# Redesigning a minibinder for a Bacillaceae phosphoribosyltransferase domain-containing protein

Target sequence: MRNYSLYRYNSFLKEILATFKYRGDTIIASYFSQKLFDTYQAFFSNAYVICIPLSKERLHERGFNQAELLVEGWPNKEYVHLLMKNERSKQSKKSRRLRLQSFQDNPFFIEKQNIDLSLNNIVLVDDIYTTGTTIRQAAIVLKQAGANQIFSITIAR

Starting binder: DEEEVEAEIELFVDLRPALLDKFKDDLEEFIRIMGRFYKGFAKDNKDREPAYKVMEEFEKLFKELEKEVEEREKRRQ

A model of the two together, with the target as the first chain:
């Protein structure tokens, strides 16, 4: 699985992304949206676009999902809403027996699958690629659901 | 490496006029926002030659904007 990022994640990008993440600045969002779209169009056209979701608790705290803001204005996108994320505390409470069985926690799941994921490659969209844990966890669930190749694009790495 | 710095310069330059237009009635907020971006850029790139020219340009800009804010405060009393 391969990640493609626009910029390095440094002090400069950290300040810009903080402004984007917590203030919802449409100017910053539009700039990154266009740059990511150019990457998508150049390398991943016709791929399904799936944004890394926030948990419900996280979405309530922030008020919006930055990844969704990045793609919502893309022309002719095939944006797919399959992936959901549990809160870690709720997952831990529900999965106490699984933790005793040494299962690896994965907060992502698919609630309803109404498309054939094998028909196209998938591009996952997120703002930052750090260790890749989030992207790998999402990819595991999508692979189990029949996904073909999975790539990711992010603003920074 | 120079390509990364040039990409960051392009990003900073491209965001400036749009953010200045958005905050034309709140130059203090514009200065705070762009100042945070500039501090991050300077921290990462202070030892790189392409960055020196950009840093001089932005320091001049910030001084001019600070003067304008001070002049506006004087007119308010």

The target, a phosphoribosyltransferase domain-containing protein from Bacillaceae, presents a mostly helical hydrophobic patch of F12, L13, I16, I27, I28, Y31 and F32. Around it lie Y7, N10, S11, T19 and the charged R8, E15, R23, D25 and K35. The 77-residue binder meets this site with its first helix (interface positions 4 to 22), its second helix (29 to 45) and loop residue 48.

Nothing here is measured: the structures and the outcomes are all computed predictions. Each round makes substitutions in the incumbent, the best binder so far, and is compared with it.

## Round 1: L11→F + A18→Y

Binder L11 sits among target Y7, F12, L13, I16, Y31 and F32, while A18 touches target I27. The variant ranks far lower and has no reliable placement. Phenylalanine may crowd the pocket, though the tyrosine could also be responsible.

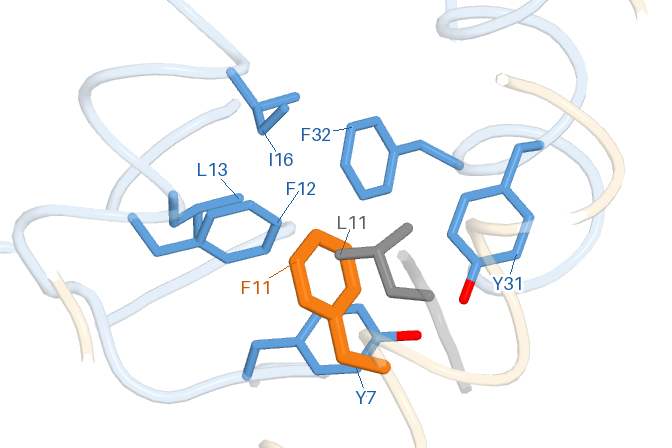
L11→F among target Y7, F12, L13, I16, Y31 and F32, with the old side chain gray, the new one orange and target residues blue. These views use one predicted model apiece and draw its polar contacts as dashes; the text goes by what most predictions agree on, which may be fewer bonds.

## Round 2: D14→I + E29→Y

Binder D14 hydrogen-bonds to target Y31, and E29 pairs with target R23. The calculation strongly disfavors the change. I14 still leans on target Y31, while Y29 only grazes target R23. The larger nonpolar surfaces apparently do not repay the lost polar bonds.

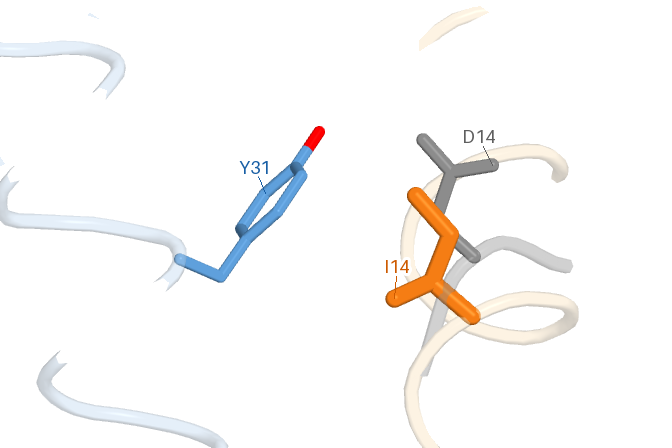
D14→I beside target Y31.

## Round 3: V5→T + E6→R + F12→L + K22→F

Binder V5 and E6 make little or no contact. Binder F12 meets the target's own F12, and K22 lies along target I27 while pairing with target D25. This is a much poorer predicted binder, with an uncertain position. The substitutions at 12 and 22 are the likelier causes, since they alter established contacts.

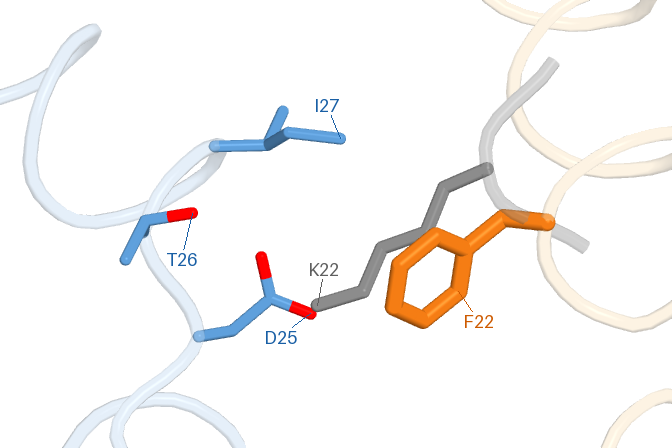
K22→F near target D25, T26 and I27, overlaid on the incumbent's pose.

## Round 4: E8→D + E29→A

Binder E8 forms a salt bridge with target R8 and also contacts target N10 and F12; E29 pairs with target R23. The design ranks far worse. D8 keeps the N10 and F12 contacts, but both salt bridges disappear. Binder D14 gains one with target K35, and L15 leaves target I28. Releasing both arginines may be the cost, but neither loss is isolated.

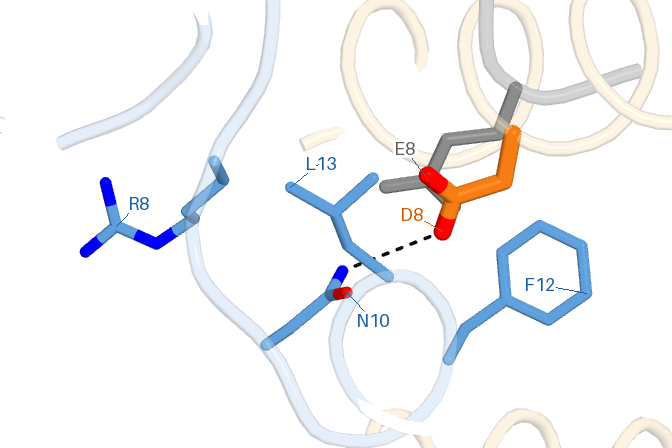
E8→D near target R8, N10, F12 and L13.

## Round 5: F12→L + A18→W + K22→E + F41→Q

Binder F12 and F41 rest against target F12, A18 touches target I27, and K22 pairs with target D25. The set is predicted to be very harmful, and no dependable complex emerges. Plausibly it strips aromatic cover from target F12 while placing a repelling acid near target D25.

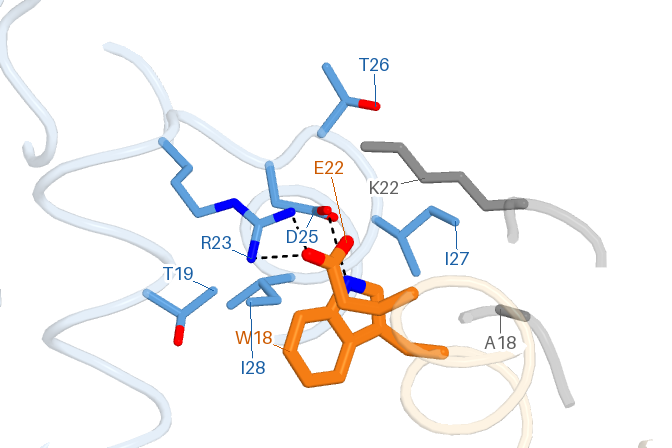
A18→W + K22→E with target T19, R23 and D25 to I28.

## Round 6: E8→D + A18→L + K22→F + R48→L

Binder E8 and K22 pair with target R8 and D25 respectively, A18 touches target I27, and R48 sits near the similarly charged target R8. The variant ranks much lower. Its placement is unresolved, so contacts cannot identify the cause.

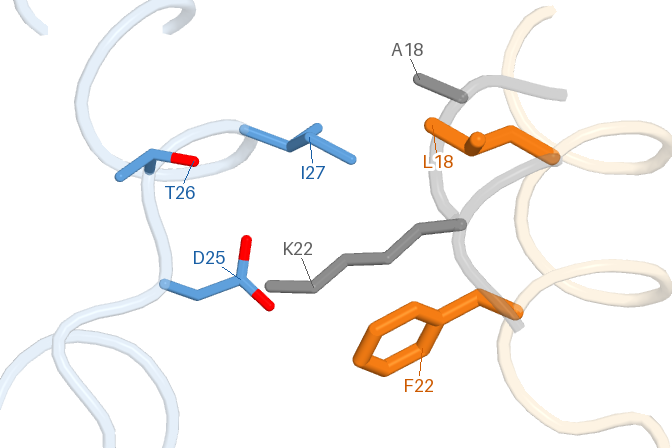
K22→F + A18→L near target D25, T26 and I27, overlaid on the incumbent's pose.

## Round 7: F12→L + K22→H + R36→L + F41→W

Both binder phenylalanines contact target F12, while K22 and R36 pair with target D25 and E15. The result is strongly disfavored. L12 and W41 still reach target F12, and H22 stays on target I27, but both salt bridges vanish and binder F37 loses target F12. Poorer charge pairing and disturbed packing may both contribute.

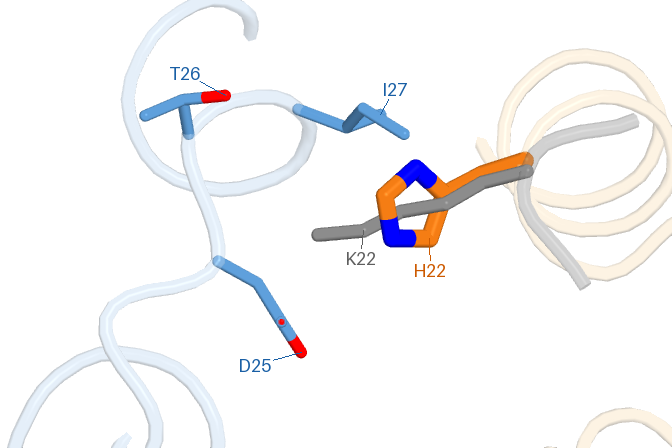
K22→H beside target D25, T26 and I27.

## Round 8: A18→L + F37→R

Binder A18 touches target I27, and F37 nestles against target F12, E15, I16 and T19. The pair ranks far worse, without a convincing docked arrangement. Burying arginine's charge in a largely nonpolar seat is the probable difficulty.

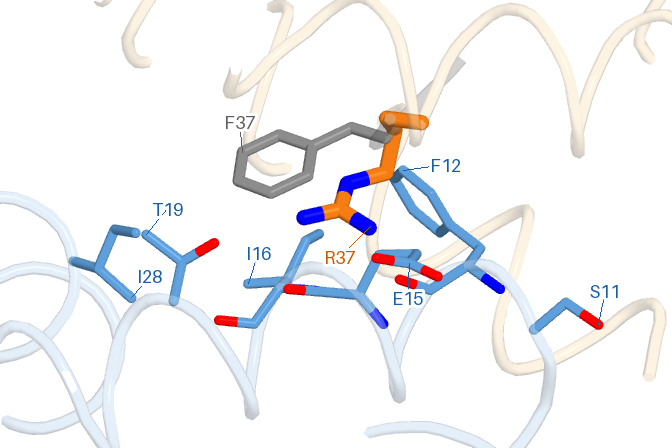
F37→R among target F12, E15, I16 and T19, overlaid on the incumbent's pose.

## Round 9: A18→L + R48→Y

Binder A18 offers target I27 only a methyl group, and R48 puts positive charge near target R8. This design ranks better and becomes the incumbent, carrying both substitutions forward. L18 rests on target I27, Y48 makes no lasting contact, and binder L19 replaces L15 against target I28. Fuller hydrophobic cover, relief of repulsion or both could explain the gain.

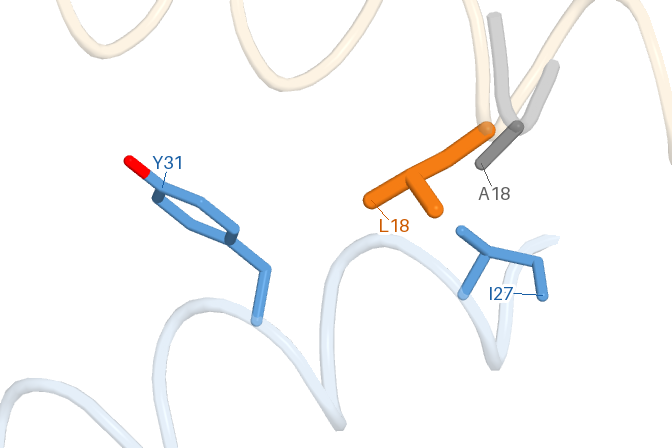
A18→L beside target I27 and Y31.

## Round 10: L11→W + D14→Y + I33→N + D44→S

Binder L11 fills the central pocket, D14 bonds to target Y31, and I33 skims target T19. Binder D44 hydrogen-bonds to target N10 and S11 and to the backbone of target S11 and F12. Predicted binding is much poorer, with no trustworthy pose. Tryptophan may be too large for the pocket, although its companions obscure its share.

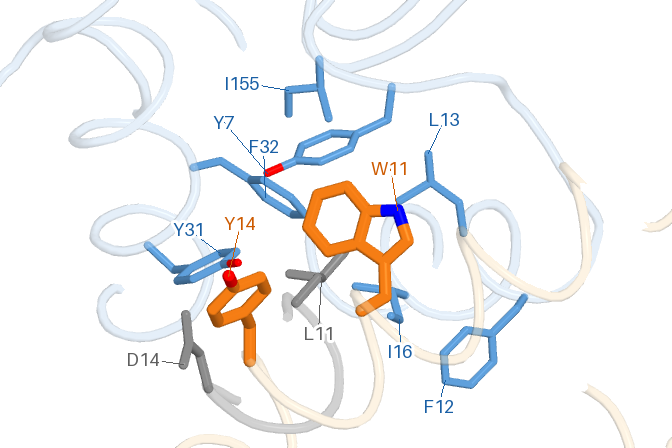
L11→W + D14→Y among target Y7, F12, L13, I16, Y31 and F32.

## Round 11: E8→D + F12→L

Binder E8 and F12 both touch target F12, and E8 also bonds to target R8 and N10. The variant falls far below the incumbent in rank and cannot be placed reliably. Shrinking neighboring side chains together may leave target F12 poorly covered.

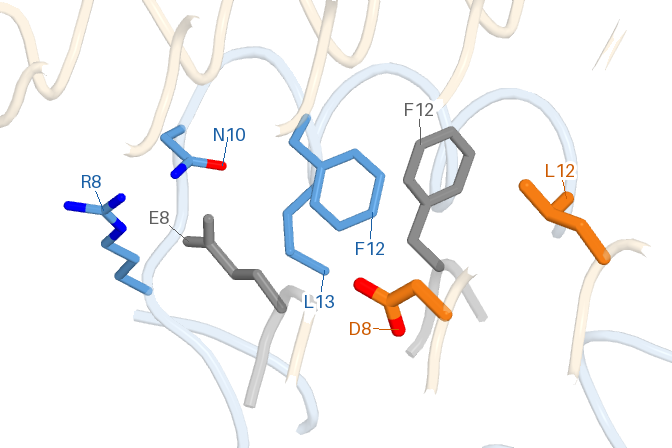
E8→D + F12→L near target R8, N10, F12 and L13, overlaid on the incumbent's pose.

## Round 12: E8→D + F41→W

Binder E8 and F41 approach target F12 from different helices. The calculation heavily disfavors the pair. Both replacements still touch that ring, but D8 lacks the salt bridge to target R8, and binder D44 and N45 lose hydrogen bonds to target N10 and R8. The bulky indole may unsettle this polar network.

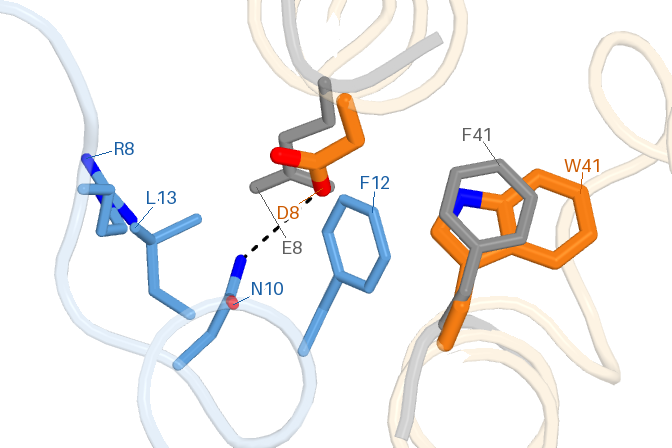
E8→D + F41→W near target R8, N10, F12 and L13.

## Round 13: L11→I + I33→T + R36→Q + D44→S

Binder L11 occupies the pocket, I33 brushes target T19, R36 bonds to target E15 and T19, and D44 grips target residues 10 to 12. The design ranks worse, though not drastically. I11 keeps the pocket except for target I16, S44 retains the backbone hydrogen bonds, and T33 and Q36 hardly reach the target. Binder K22 regains its salt bridge to target D25, and G40 adds a backbone bond to target F12, which may cushion the losses.

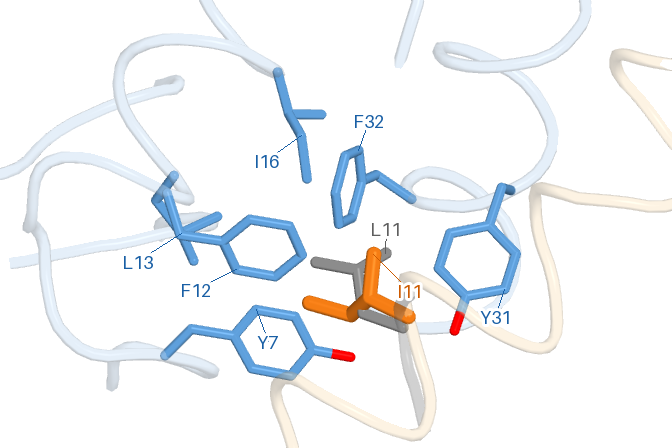
L11→I among target Y7, F12, L13, I16, Y31 and F32.

## Round 14: A7→I + E8→L + F37→P + N45→D

Binder A7 touches target Y7, E8 and N45 bond to target R8, and F37 lies across the hydrophobic patch. These substitutions are predicted to be severely harmful, leaving the complex undefined. Proline probably distorts the second helix while removing a large ring, but it is not tested alone.

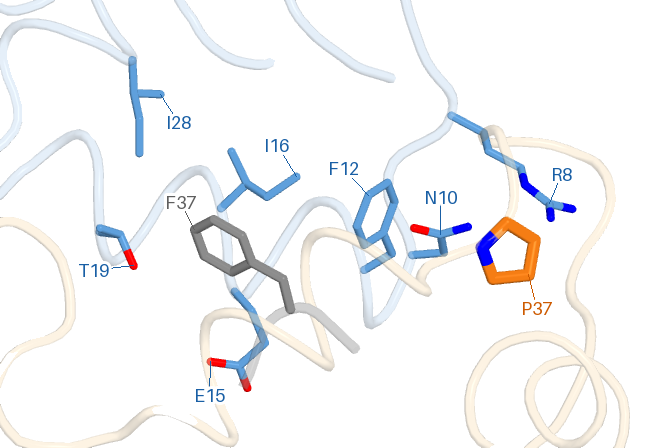
F37→P near target F12, E15, I16, T19 and I28, overlaid on the incumbent's pose.

## Round 15: E10→V + L15→W + K22→V + F23→Y

Binder E10 pairs with target K35, L15 contacts target I16 and Y31, and K22 bonds to the backbone of target G24. Binder F23 has no regular partner on the target. The variant ranks far lower and finds no settled position. Crowding at 15 and lost polar bonds are both plausible causes.

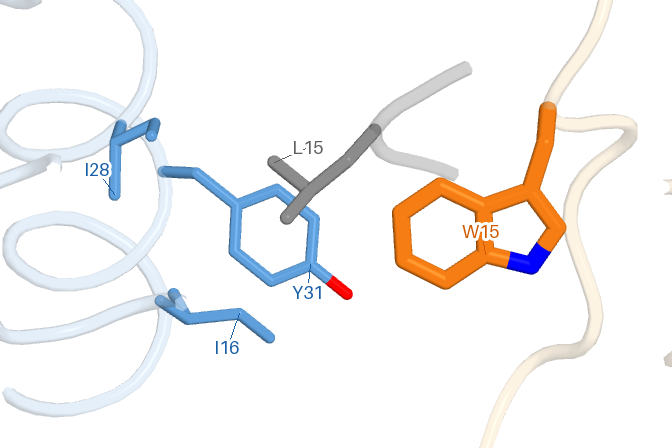
L15→W near target I16, I28 and Y31, overlaid on the incumbent's pose.

## Round 16: L11→M + L19→I

Binder L11 sits in the pocket, and L19 rests on target I28. Conservative as they look, the substitutions give a much poorer predicted binder. The pose shifts: M11 loses target I16, Y31 and F32, I19 moves to target F12, and binder E8 loses its salt bridge to target R8. Side-chain shape seems to matter here beyond hydrophobicity.

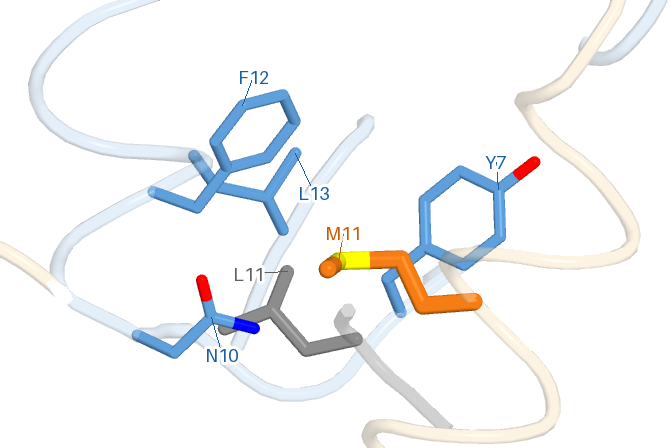
L11→M near target Y7, N10, F12 and L13, with the old binder overlaid on the new pose.

## Round 17: F12→Y + L15→R

Binder F12 meets target F12, and L15 covers target I16 and Y31. The pair ranks much worse, with no credible docking. Putting a charge against the hydrophobic patch is the likelier problem, though the added hydroxyl is not cleared.

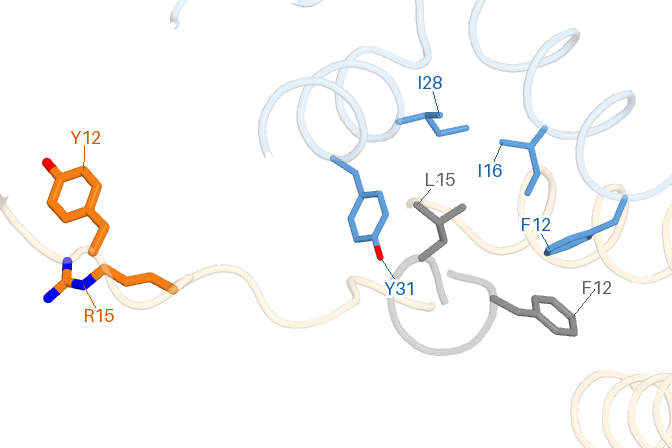
F12→Y + L15→R near target F12, I16, I28 and Y31, overlaid on the incumbent's pose.

## Round 18: E8→D + V13→S + N45→Y + Y48→L

Binder E8 and N45 both bond to target R8, while V13 and Y48 make no persistent contact. The calculation favors this variant, and it becomes the incumbent. D8 gives up the salt bridge but keeps target N10 and F12, and Y45 hydrogen-bonds to target N10 as binder D44 loses that bond. Binder K22 pairs with target D25 again, and K43 reaches target S11.

Every earlier variant carrying E8→D ranks far lower, so its effect probably depends on its companions. The rearranged bonding around target N10 may compensate, but no single substitution can take the credit.

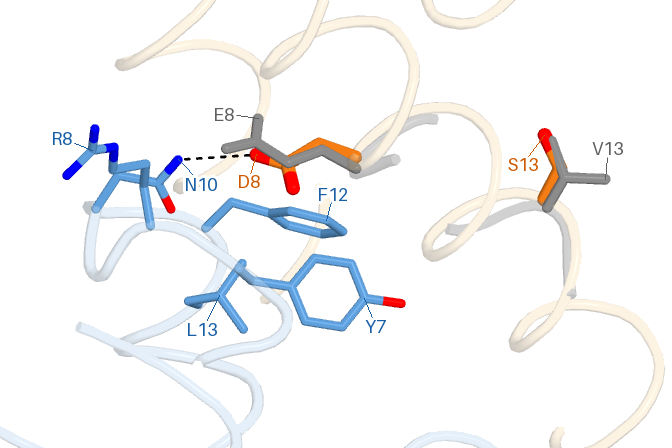
E8→D + V13→S with target Y7, R8, N10, F12 and L13.

## The final design

The best design comes from round 18 and ranks far higher than the start, from which it differs by E8→D + V13→S + A18→L + N45→Y + R48→L. Its interface is predicted with confidence.

Final binder: DEEEVEADIELFSDLRPLLLDKFKDDLEEFIRIMGRFYKGFAKDYKDLEPAYKVMEEFEKLFKELEKEVEEREKRRQ

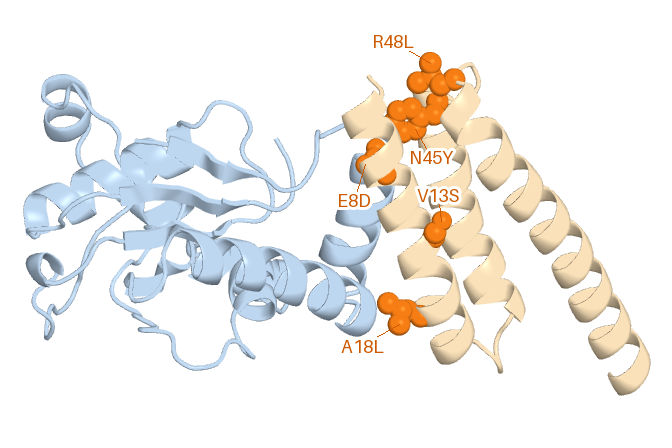
The final complex, with the target pale blue, the binder pale orange and side chains that differ from the start as orange spheres.

## What this target wants

The predictions favor a closely fitted hydrophobic center. Binder L11 fills the pocket, L15 covers target I16 and Y31, and binder F12, F37 and F41 surround target F12. Leucines at binder 18 and 19 extend the cover over target I27.

Around the rim, the favored design matches charges: binder E4, E10, K22 and E29 face target R8, K35, D25 and R23 respectively. Binder D44 holds the backbone of target S11 and F12, D8 and Y45 hydrogen-bond to target N10, and R36 bonds to target T19. Both improved designs have an uncharged residue at binder 48.

The calculations argue against charges, proline or larger rings in the center, and against removing several rim bonds at once. Even mild replacements of binder L11 appear only in lower-ranking variants. Because every round combines substitutions, these preferences for individual positions remain inferences.